Q: The target is a Pseudoalteromonas solute-binding protein family 3/N-terminal domain-containing protein, possibly just one domain of it: MHTLYAVSAIVLLMMQLWSSSSWGTPAPLRICFERWWPYSYVDESMQAKGIEVDLIRYALSHSGTDVIFTELPYKRCVEAVNQGKLDFTLHVDETDGLAMLDQSFVNWELTLAVAIKRQESFYEQAVQRSPIILIAEEYPYPDEVYSALKALNADIVTRSYYESTDAQAKSFFATLSDSRVDAIVVDRTWAAKIIHDFDLPVALLHNLHIEPQYIGYHPNNEKKALRLQHLLSSIPESVKKEIERRYQQP

The starting binder is this nanobody: QLQLVESGGGLVQPGGSLRLSCEASGFTGNVGSMAWYRQAPGKQRELVAFITSGGFTNYADSVKGRFTISRDNAKNTVYLQMNSLRPEDTAIYYCAKLRLHSPLAYPAYWGKGTPVTVSS

The two are predicted to dock like this:
Amino acid sequence: MHTLYAVSAIVLLMMQLWSSSSWGTPAPLRICFERWWPYSYVDESMQAKGIEVDLIRYALSHSGTDVIFTELPYKRCVEAVNQGKLDFTLHVDETDGLAMLDQSFVNWELTLAVAIKRQESFYEQAVQRSPIILIAEEYPYPDEVYSALKALNADIVTRSYYESTDAQAKSFFATLSDSRVDAIVVDRTWAAKIIHDFDLPVALLHNLHIEPQYIGYHPNNEKKALRLQHLLSSIPESVKKEIERRYQQP
Amino acid sequence: QLQLVESGGGLVQPGGSLRLSCEASGFTGNVGSMAWYRQAPGKQRELVAFITSGGFTNYADSVKGRFTISRDNAKNTVYLQMNSLRPEDTAIYYCAKLRLHSPLAYPAYWGKGTPVTVSS
């Protein structure tokens, strides 16, 4: 008689705990980005992909919070967050009228790409003669990049901007093998993935610039923002490096 | 919400000067890298000049030595001083806030434009 009542009480208590747990499940976070391959993009299957997407999914998977990504033009991401239609947008700066997380979780890195045979001699040769350095047309590089090019006494040439993962990217790097240019200013992560995917005879030099990337939110969402910041900052460094390598070395 | 308002366009004779202004509003802090673009009838929009937040400037070859881009960060205003104007400078001039991101560098926000006509 006493054992039957004790078992029933335990089962009822466990049912109440499970009901409470289901009520505590948070609504999904709604995060916007403009396409920035390979950091954040939507693939041909309409699935959000990229280093930033994977890091955010990893951070949230341990909290039981789901995420919905939306790819929109940057101005529309900012508007949607300001209107409360979405919770966050990636890659904001202080001019956009949004609050920003205090710490970044991803860096944008700019470097020089050179023919691999010149990796160890490029700077020595640049002392002897002005290198020809290719930059993207109509791109306002950070001041540190322009200072570095000036210090090299570089002859600057320009081409239309690059934004693809395929044949146009390969053609861009072919200027190194033709000896038409001595170096190209590139995004390190973008270049590393292209070089690896197509087995190009190209090396990346030391970074010229490192730019932390920040997530933007409406100031009224500070609770969600602080939680997201905590989860992102808690990602183990080894996991962060593993996710980054997926997009640099498939 | 960031808004960009151009002013100072108009009709001018060859060899004349104009000063364009672009006032930015609806933001906090520094507006970042800013640019002037132009679009002549039947042509693609082209970069004229840009200025970084740190004051580094760059010019299209066609305007080097004649145009000067500058900024007043206290007023959040970017200027384009256009001297020695030529008929080929006839265009609608657009102010833009540039995105500081890779792999693309492109205008994230545009003004409505201000027309400039250089007529002989």

Where do they meet?

A: The binder's CDR1 lies against target Glu94 and Thr95, and its CDR2 against target Tyr139, Pro140, Asp143 and Tyr146. CDR3 spans a target surface that mixes acidic residues, such as Glu34 and Asp93, with aromatic ones, such as Trp36, Tyr74 and Trp108. Numbering runs sequentially along each chain, without an antibody scheme. All structures here are computer models, and the outcomes are predictions drawn from them, not measurements. Each variant is compared with its parent, the best design so far.

Q: Does S102G, in CDR3, hurt or help binding?

A: It is predicted to help greatly, and this variant becomes the parent. Ser102 only grazes target Trp36, Trp108 and Tyr139, whereas Gly102 hydrogen-bonds to Tyr139 through its backbone. Binder Leu100 also settles against Tyr139, though binder Pro103 leaves Trp36. Having no side chain, glycine probably lets the loop bend or approach more closely.

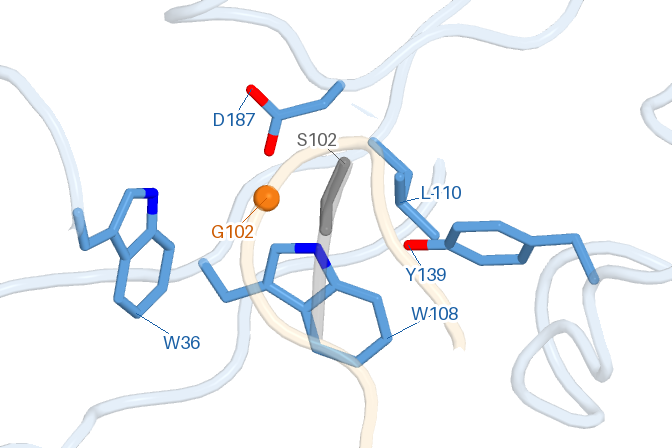
S102G near target Trp36, Trp108 and Tyr139, with the old residue in gray, the new in orange and the target's residues in blue. Each close-up shows one of several predicted models, with close polar atoms joined by dashes; a bond that most other predictions lack is treated as absent in the text.

Q: Would the G102D variant bind better or worse than the parent?

A: Far worse, by prediction. The parent has its backbone bond to target Tyr139, but this variant cannot be placed reliably, so its contacts are unknown. Aspartate may crowd the spot and bring negative charge too near target Glu34 and Asp187.

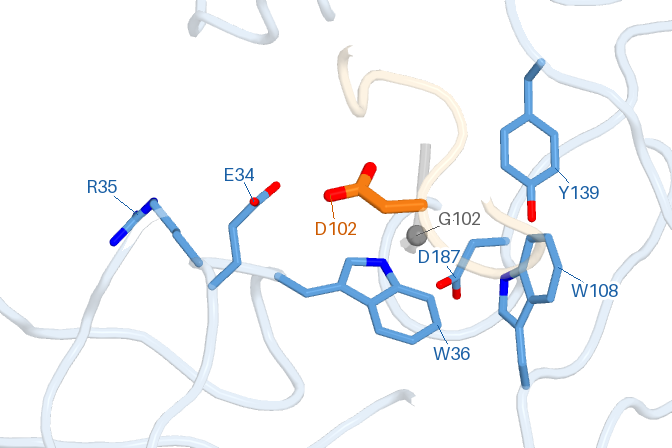
G102D with target Glu34, Trp36, Tyr139 and Asp187.

Q: What is the net effect of Y106T, also in CDR3?

A: A large net loss in predicted binding. Tyr106 hydrogen-bonds to target Glu34, while threonine, presumably too short to reach, makes no lasting contact. Binder Phe50 and Thr52 also lose their packing against target Glu138 and Pro140, respectively.

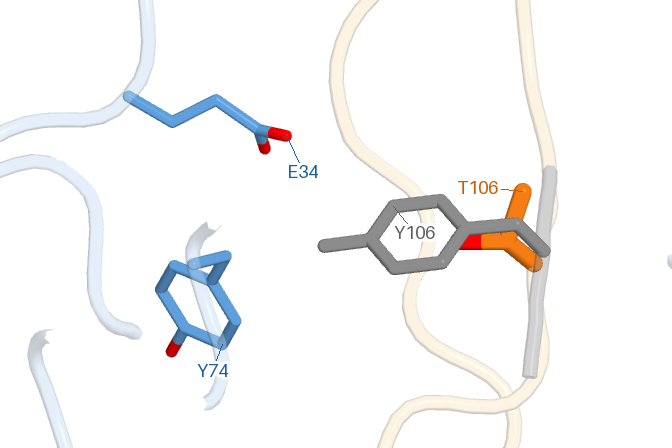
Y106T beside target Glu34 and Tyr74.

Q: Does pairing N30T in CDR1 with S53P in CDR2 hurt or help?

A: It helps in the models, and both substitutions carry forward. Before and after, position 30 only brushes target Thr95, and position 53 target Asp143. Elsewhere, binder Leu100 gains contact with target Pro142 and binder His101 bonds to the target's Glu34 backbone, but other contacts disappear. Proline may stiffen CDR2, yet the contacts offer no clear explanation, and neither substitution can be credited alone.

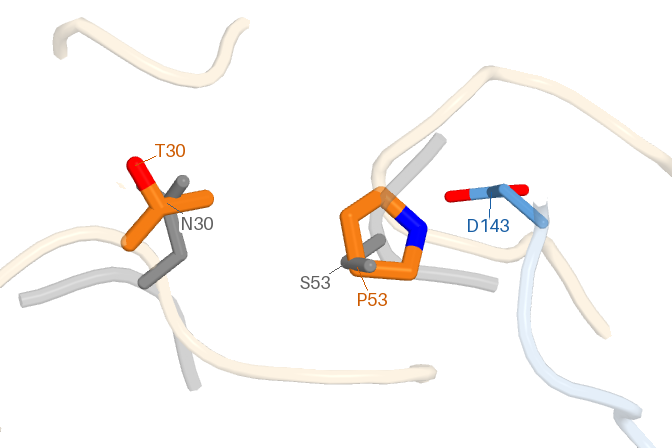
N30T and S53P, shown with target Asp143.

Q: Would a variant with F56L, in CDR2, bind the target better or worse than the parent?

A: Worse, as computed. Leucine still rests against target Tyr146, as phenylalanine does, but its smaller, branched side chain probably covers that helix residue less well than a flat ring.

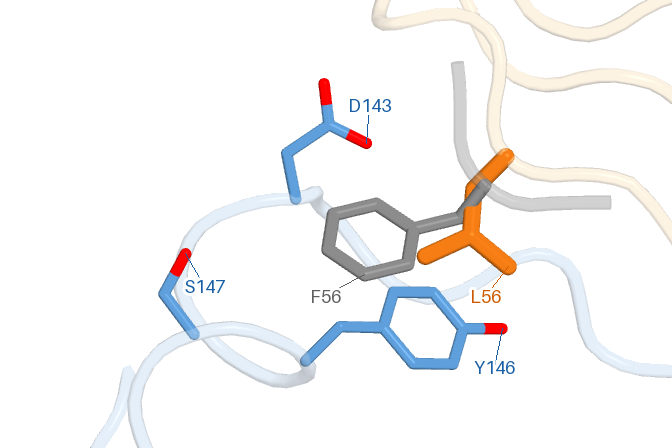
F56L near target Asp143, Tyr146 and Ser147.

Q: And what is the net effect of F56Y?

A: A predicted net gain, making this the new parent. Tyr56 keeps the aromatic contact with target Tyr146, and its hydroxyl may suit a partly exposed position, although it forms no new hydrogen bond to the target. Binder Pro103 also picks up target Glu163, Asp187 and Trp190. The latter two contacts appear with Leu56 as well, so they cannot explain the gain by themselves.

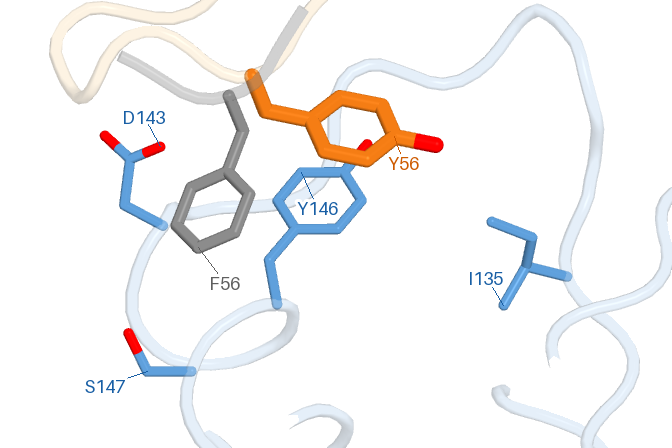
F56Y with target Ile135, Asp143 and Tyr146.

Q: Does R99K, in CDR3, hurt or help?

A: It hurts predicted binding. Lysine preserves the packing against target Tyr74 and the bond to the target's His91 backbone, but trades arginine's salt bridge with target Glu34 for bridges with Asp93 and Asp96. Binder Thr28 loses hydrogen bonds too. Positive charge alone seems insufficient: arginine's longer reach and forked tip may be what engages Glu34.

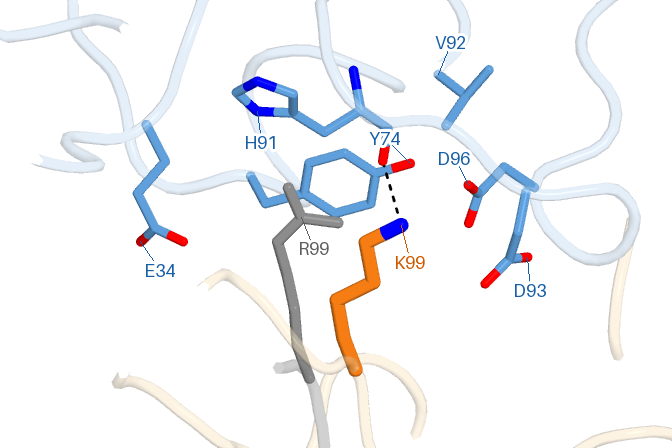
R99K among target Glu34, Tyr74, His91, Asp93 and Asp96.

Q: Would a variant with T52Y, in CDR2, bind better or worse?

A: Much worse, the models say. Thr52 sits against target Pro140 and hydrogen-bonds to target Asp143. Tyrosine touches Pro140 and Pro142 but gives up that bond, and the backbone of binder Gly54 lets go of Asp143 as well. The bulky ring probably pushes the loop out of position.

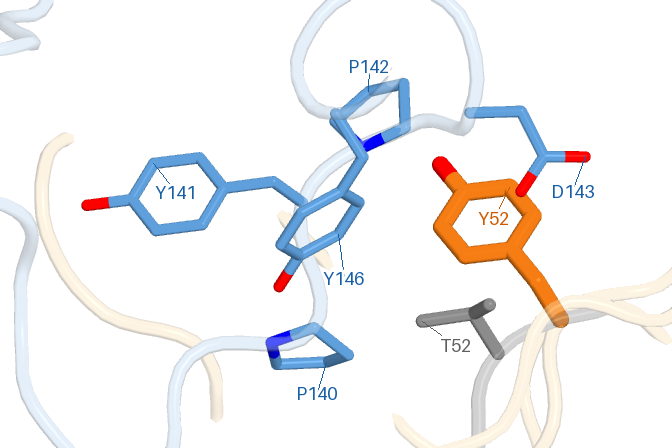
T52Y beside target Pro140, Pro142 and Asp143.

Q: What is the net effect of Y109L, in CDR3?

A: Essentially none is predicted, so the parent stays. Tyr109 lies against target Tyr74, Lys75 and Asp96 and hydrogen-bonds to Asp96, while leucine holds no stable contact. Binder Arg99 gains packing against target Asp93, but binder Thr28 loses hydrogen bonds. The contacts do not explain why this costs so little.

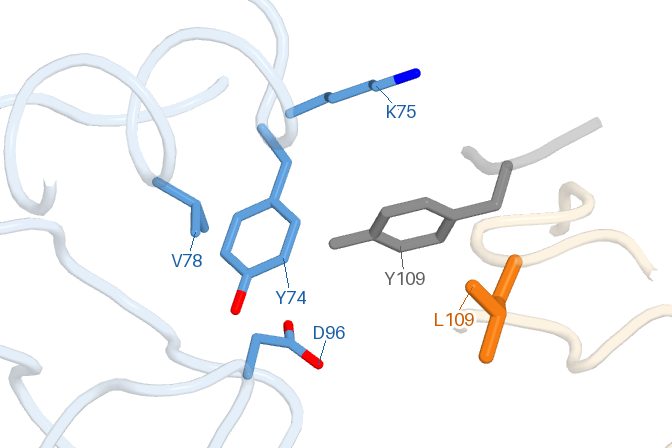
Y109L with target Tyr74, Lys75, Val78 and Asp96.

Q: Do L100R and P103G together, both in CDR3, hurt or help?

A: They are expected to hurt. Arg100 retains leucine's contacts with target Trp108, Tyr139 and Pro142 and adds a salt bridge to Glu211, but loses Pro140. Gly103 gives up proline's packing against target Glu163, Asp187 and Trp190. Lost packing and a looser loop may outweigh the salt bridge, though the two effects cannot be separated.

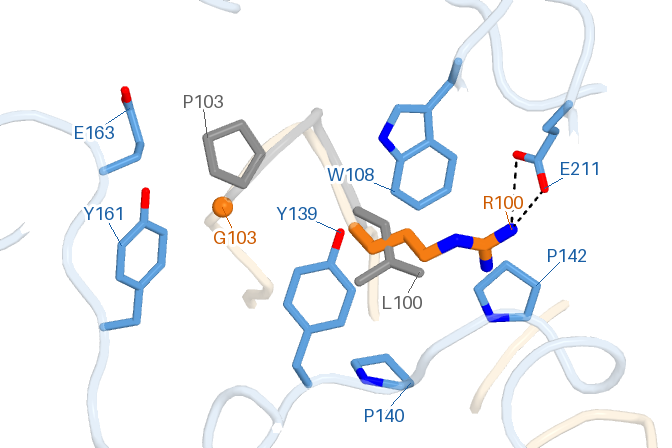
L100R and P103G near target Trp108, Tyr139, Glu163 and Glu211.

Q: Would the T52R variant bind better or worse than the parent?

A: Its predicted binding is far worse. Arginine stretches over target Pro140, Tyr141 and Pro142 and bonds to the Tyr141 backbone, but threonine's bond to target Asp143 is gone, with no salt bridge replacing it. As with tyrosine, extra packing apparently cannot make up for losing a small, well-placed hydroxyl-bearing side chain.

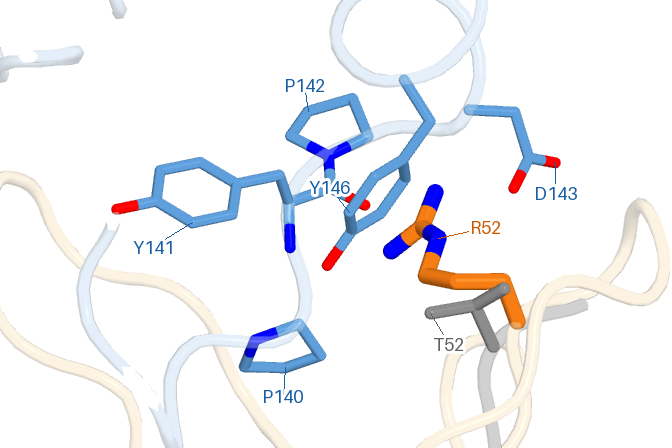
T52R alongside target Pro140, Tyr141, Pro142 and Asp143.

Q: What does Y106I do to binding overall?

A: It brings a large computed loss. Tyr106 both leans against target Glu34 and hydrogen-bonds to it, whereas isoleucine hardly reaches it. Since threonine also fares badly, the position seems to need tyrosine's length, ring or terminal hydroxyl.

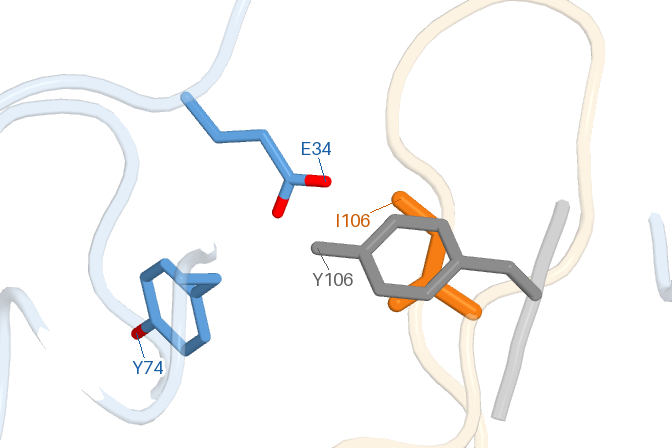
Y106I next to target Glu34 and Tyr74.

Q: Does F27W, in CDR1, hurt or help?

A: Neither, by prediction, and Phe27 stays. Tryptophan keeps phenylalanine's contact with target Asp96, adds a hydrogen bond to it and reaches target Thr95. Meanwhile binder Thr28 loses its bond to the target's Glu94 backbone, and binder Pro103 leaves target Glu163. The gains and losses may cancel.

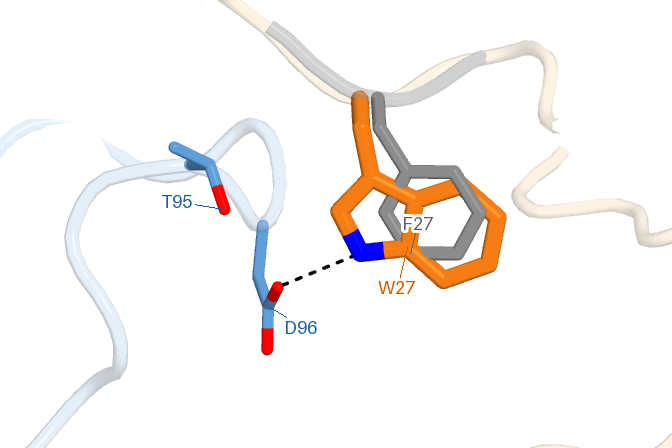
F27W beside target Thr95 and Asp96.

Q: Would a variant combining T52D and Y56E bind the target better or worse than the parent?

A: Far worse in the predictions. In the parent these positions engage target Pro140, Asp143 and Tyr146, but the variant has no dependable placement from which to read contacts. Repulsion from Asp143 and loss of the aromatic ring are both plausible, and neither substitution can be singled out.

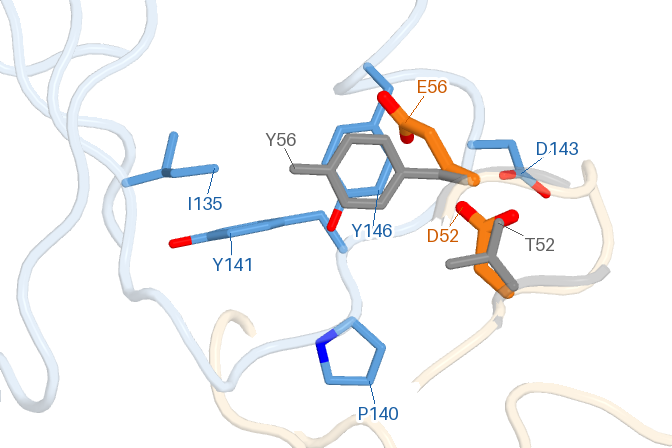
T52D and Y56E laid onto the parent's pose, with target Pro140, Asp143 and Tyr146.

Q: What is the net effect of G55K, in CDR2?

A: No net effect is expected, so it is not carried forward. Glycine and lysine alike only skim target Asp143, which suggests that the added side chain points into solvent.

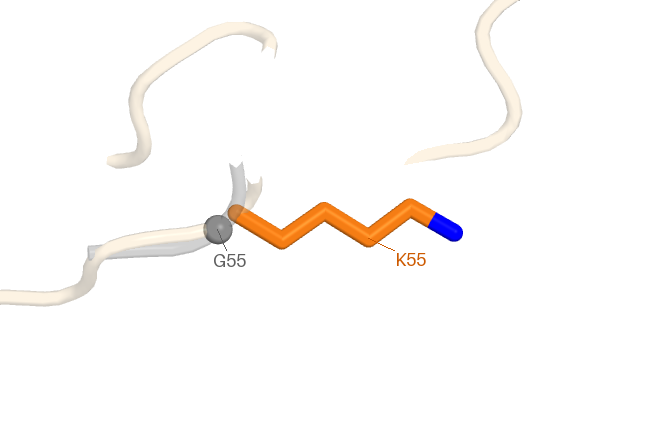
G55K, with no target residue close enough to be drawn.

Q: Which design ranks highest overall?

A: The variant carrying N30T, S53P, F56Y and S102G, which has a confidently modelled interface and is predicted to bind far better than the start: QLQLVESGGGLVQPGGSLRLSCEASGFTGTVGSMAWYRQAPGKQRELVAFITPGGYTNYADSVKGRFTISRDNAKNTVYLQMNSLRPEDTAIYYCAKLRLHGPLAYPAYWGKGTPVTVSS

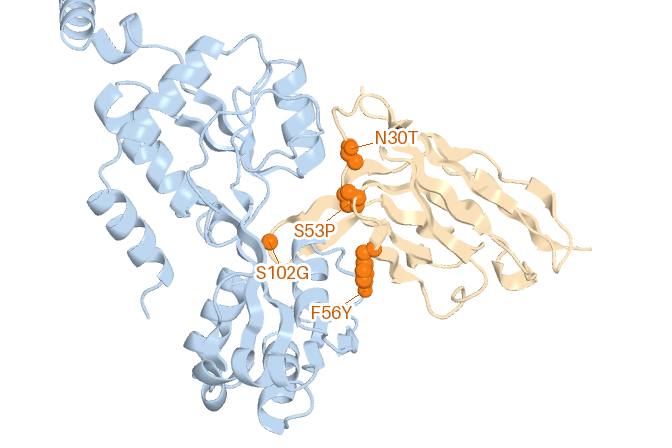
The whole final complex, with the target in pale blue, the binder in pale orange and side chains that differ from the start as orange spheres.

Q: What does this target want from a binder?

A: In CDR3, the predictions favor glycine at 102, with its backbone bonded to target Tyr139, and Arg99 and Tyr106 both engaging target Glu34. They also favor the nonpolar packing of Leu100 and Pro103, judged only as a pair. In CDR2, they favor a small hydrogen-bond donor, Thr52, facing target Asp143, and an aromatic ring at 56, preferably tyrosine, against target Tyr146. Binder Thr30 and Pro53 are favored together, while positions 27, 55 and 109 each tolerate the one substitution tried.

The models argue against bulky residues at 52, serine or aspartate at 102, lysine at 99, leucine at 56, short branched side chains at 106, and paired acidic residues at 52 and 56. On this acidic, aromatic surface, keeping the polar contacts to target Glu34 and Asp143 appears to matter more than adding contacts elsewhere.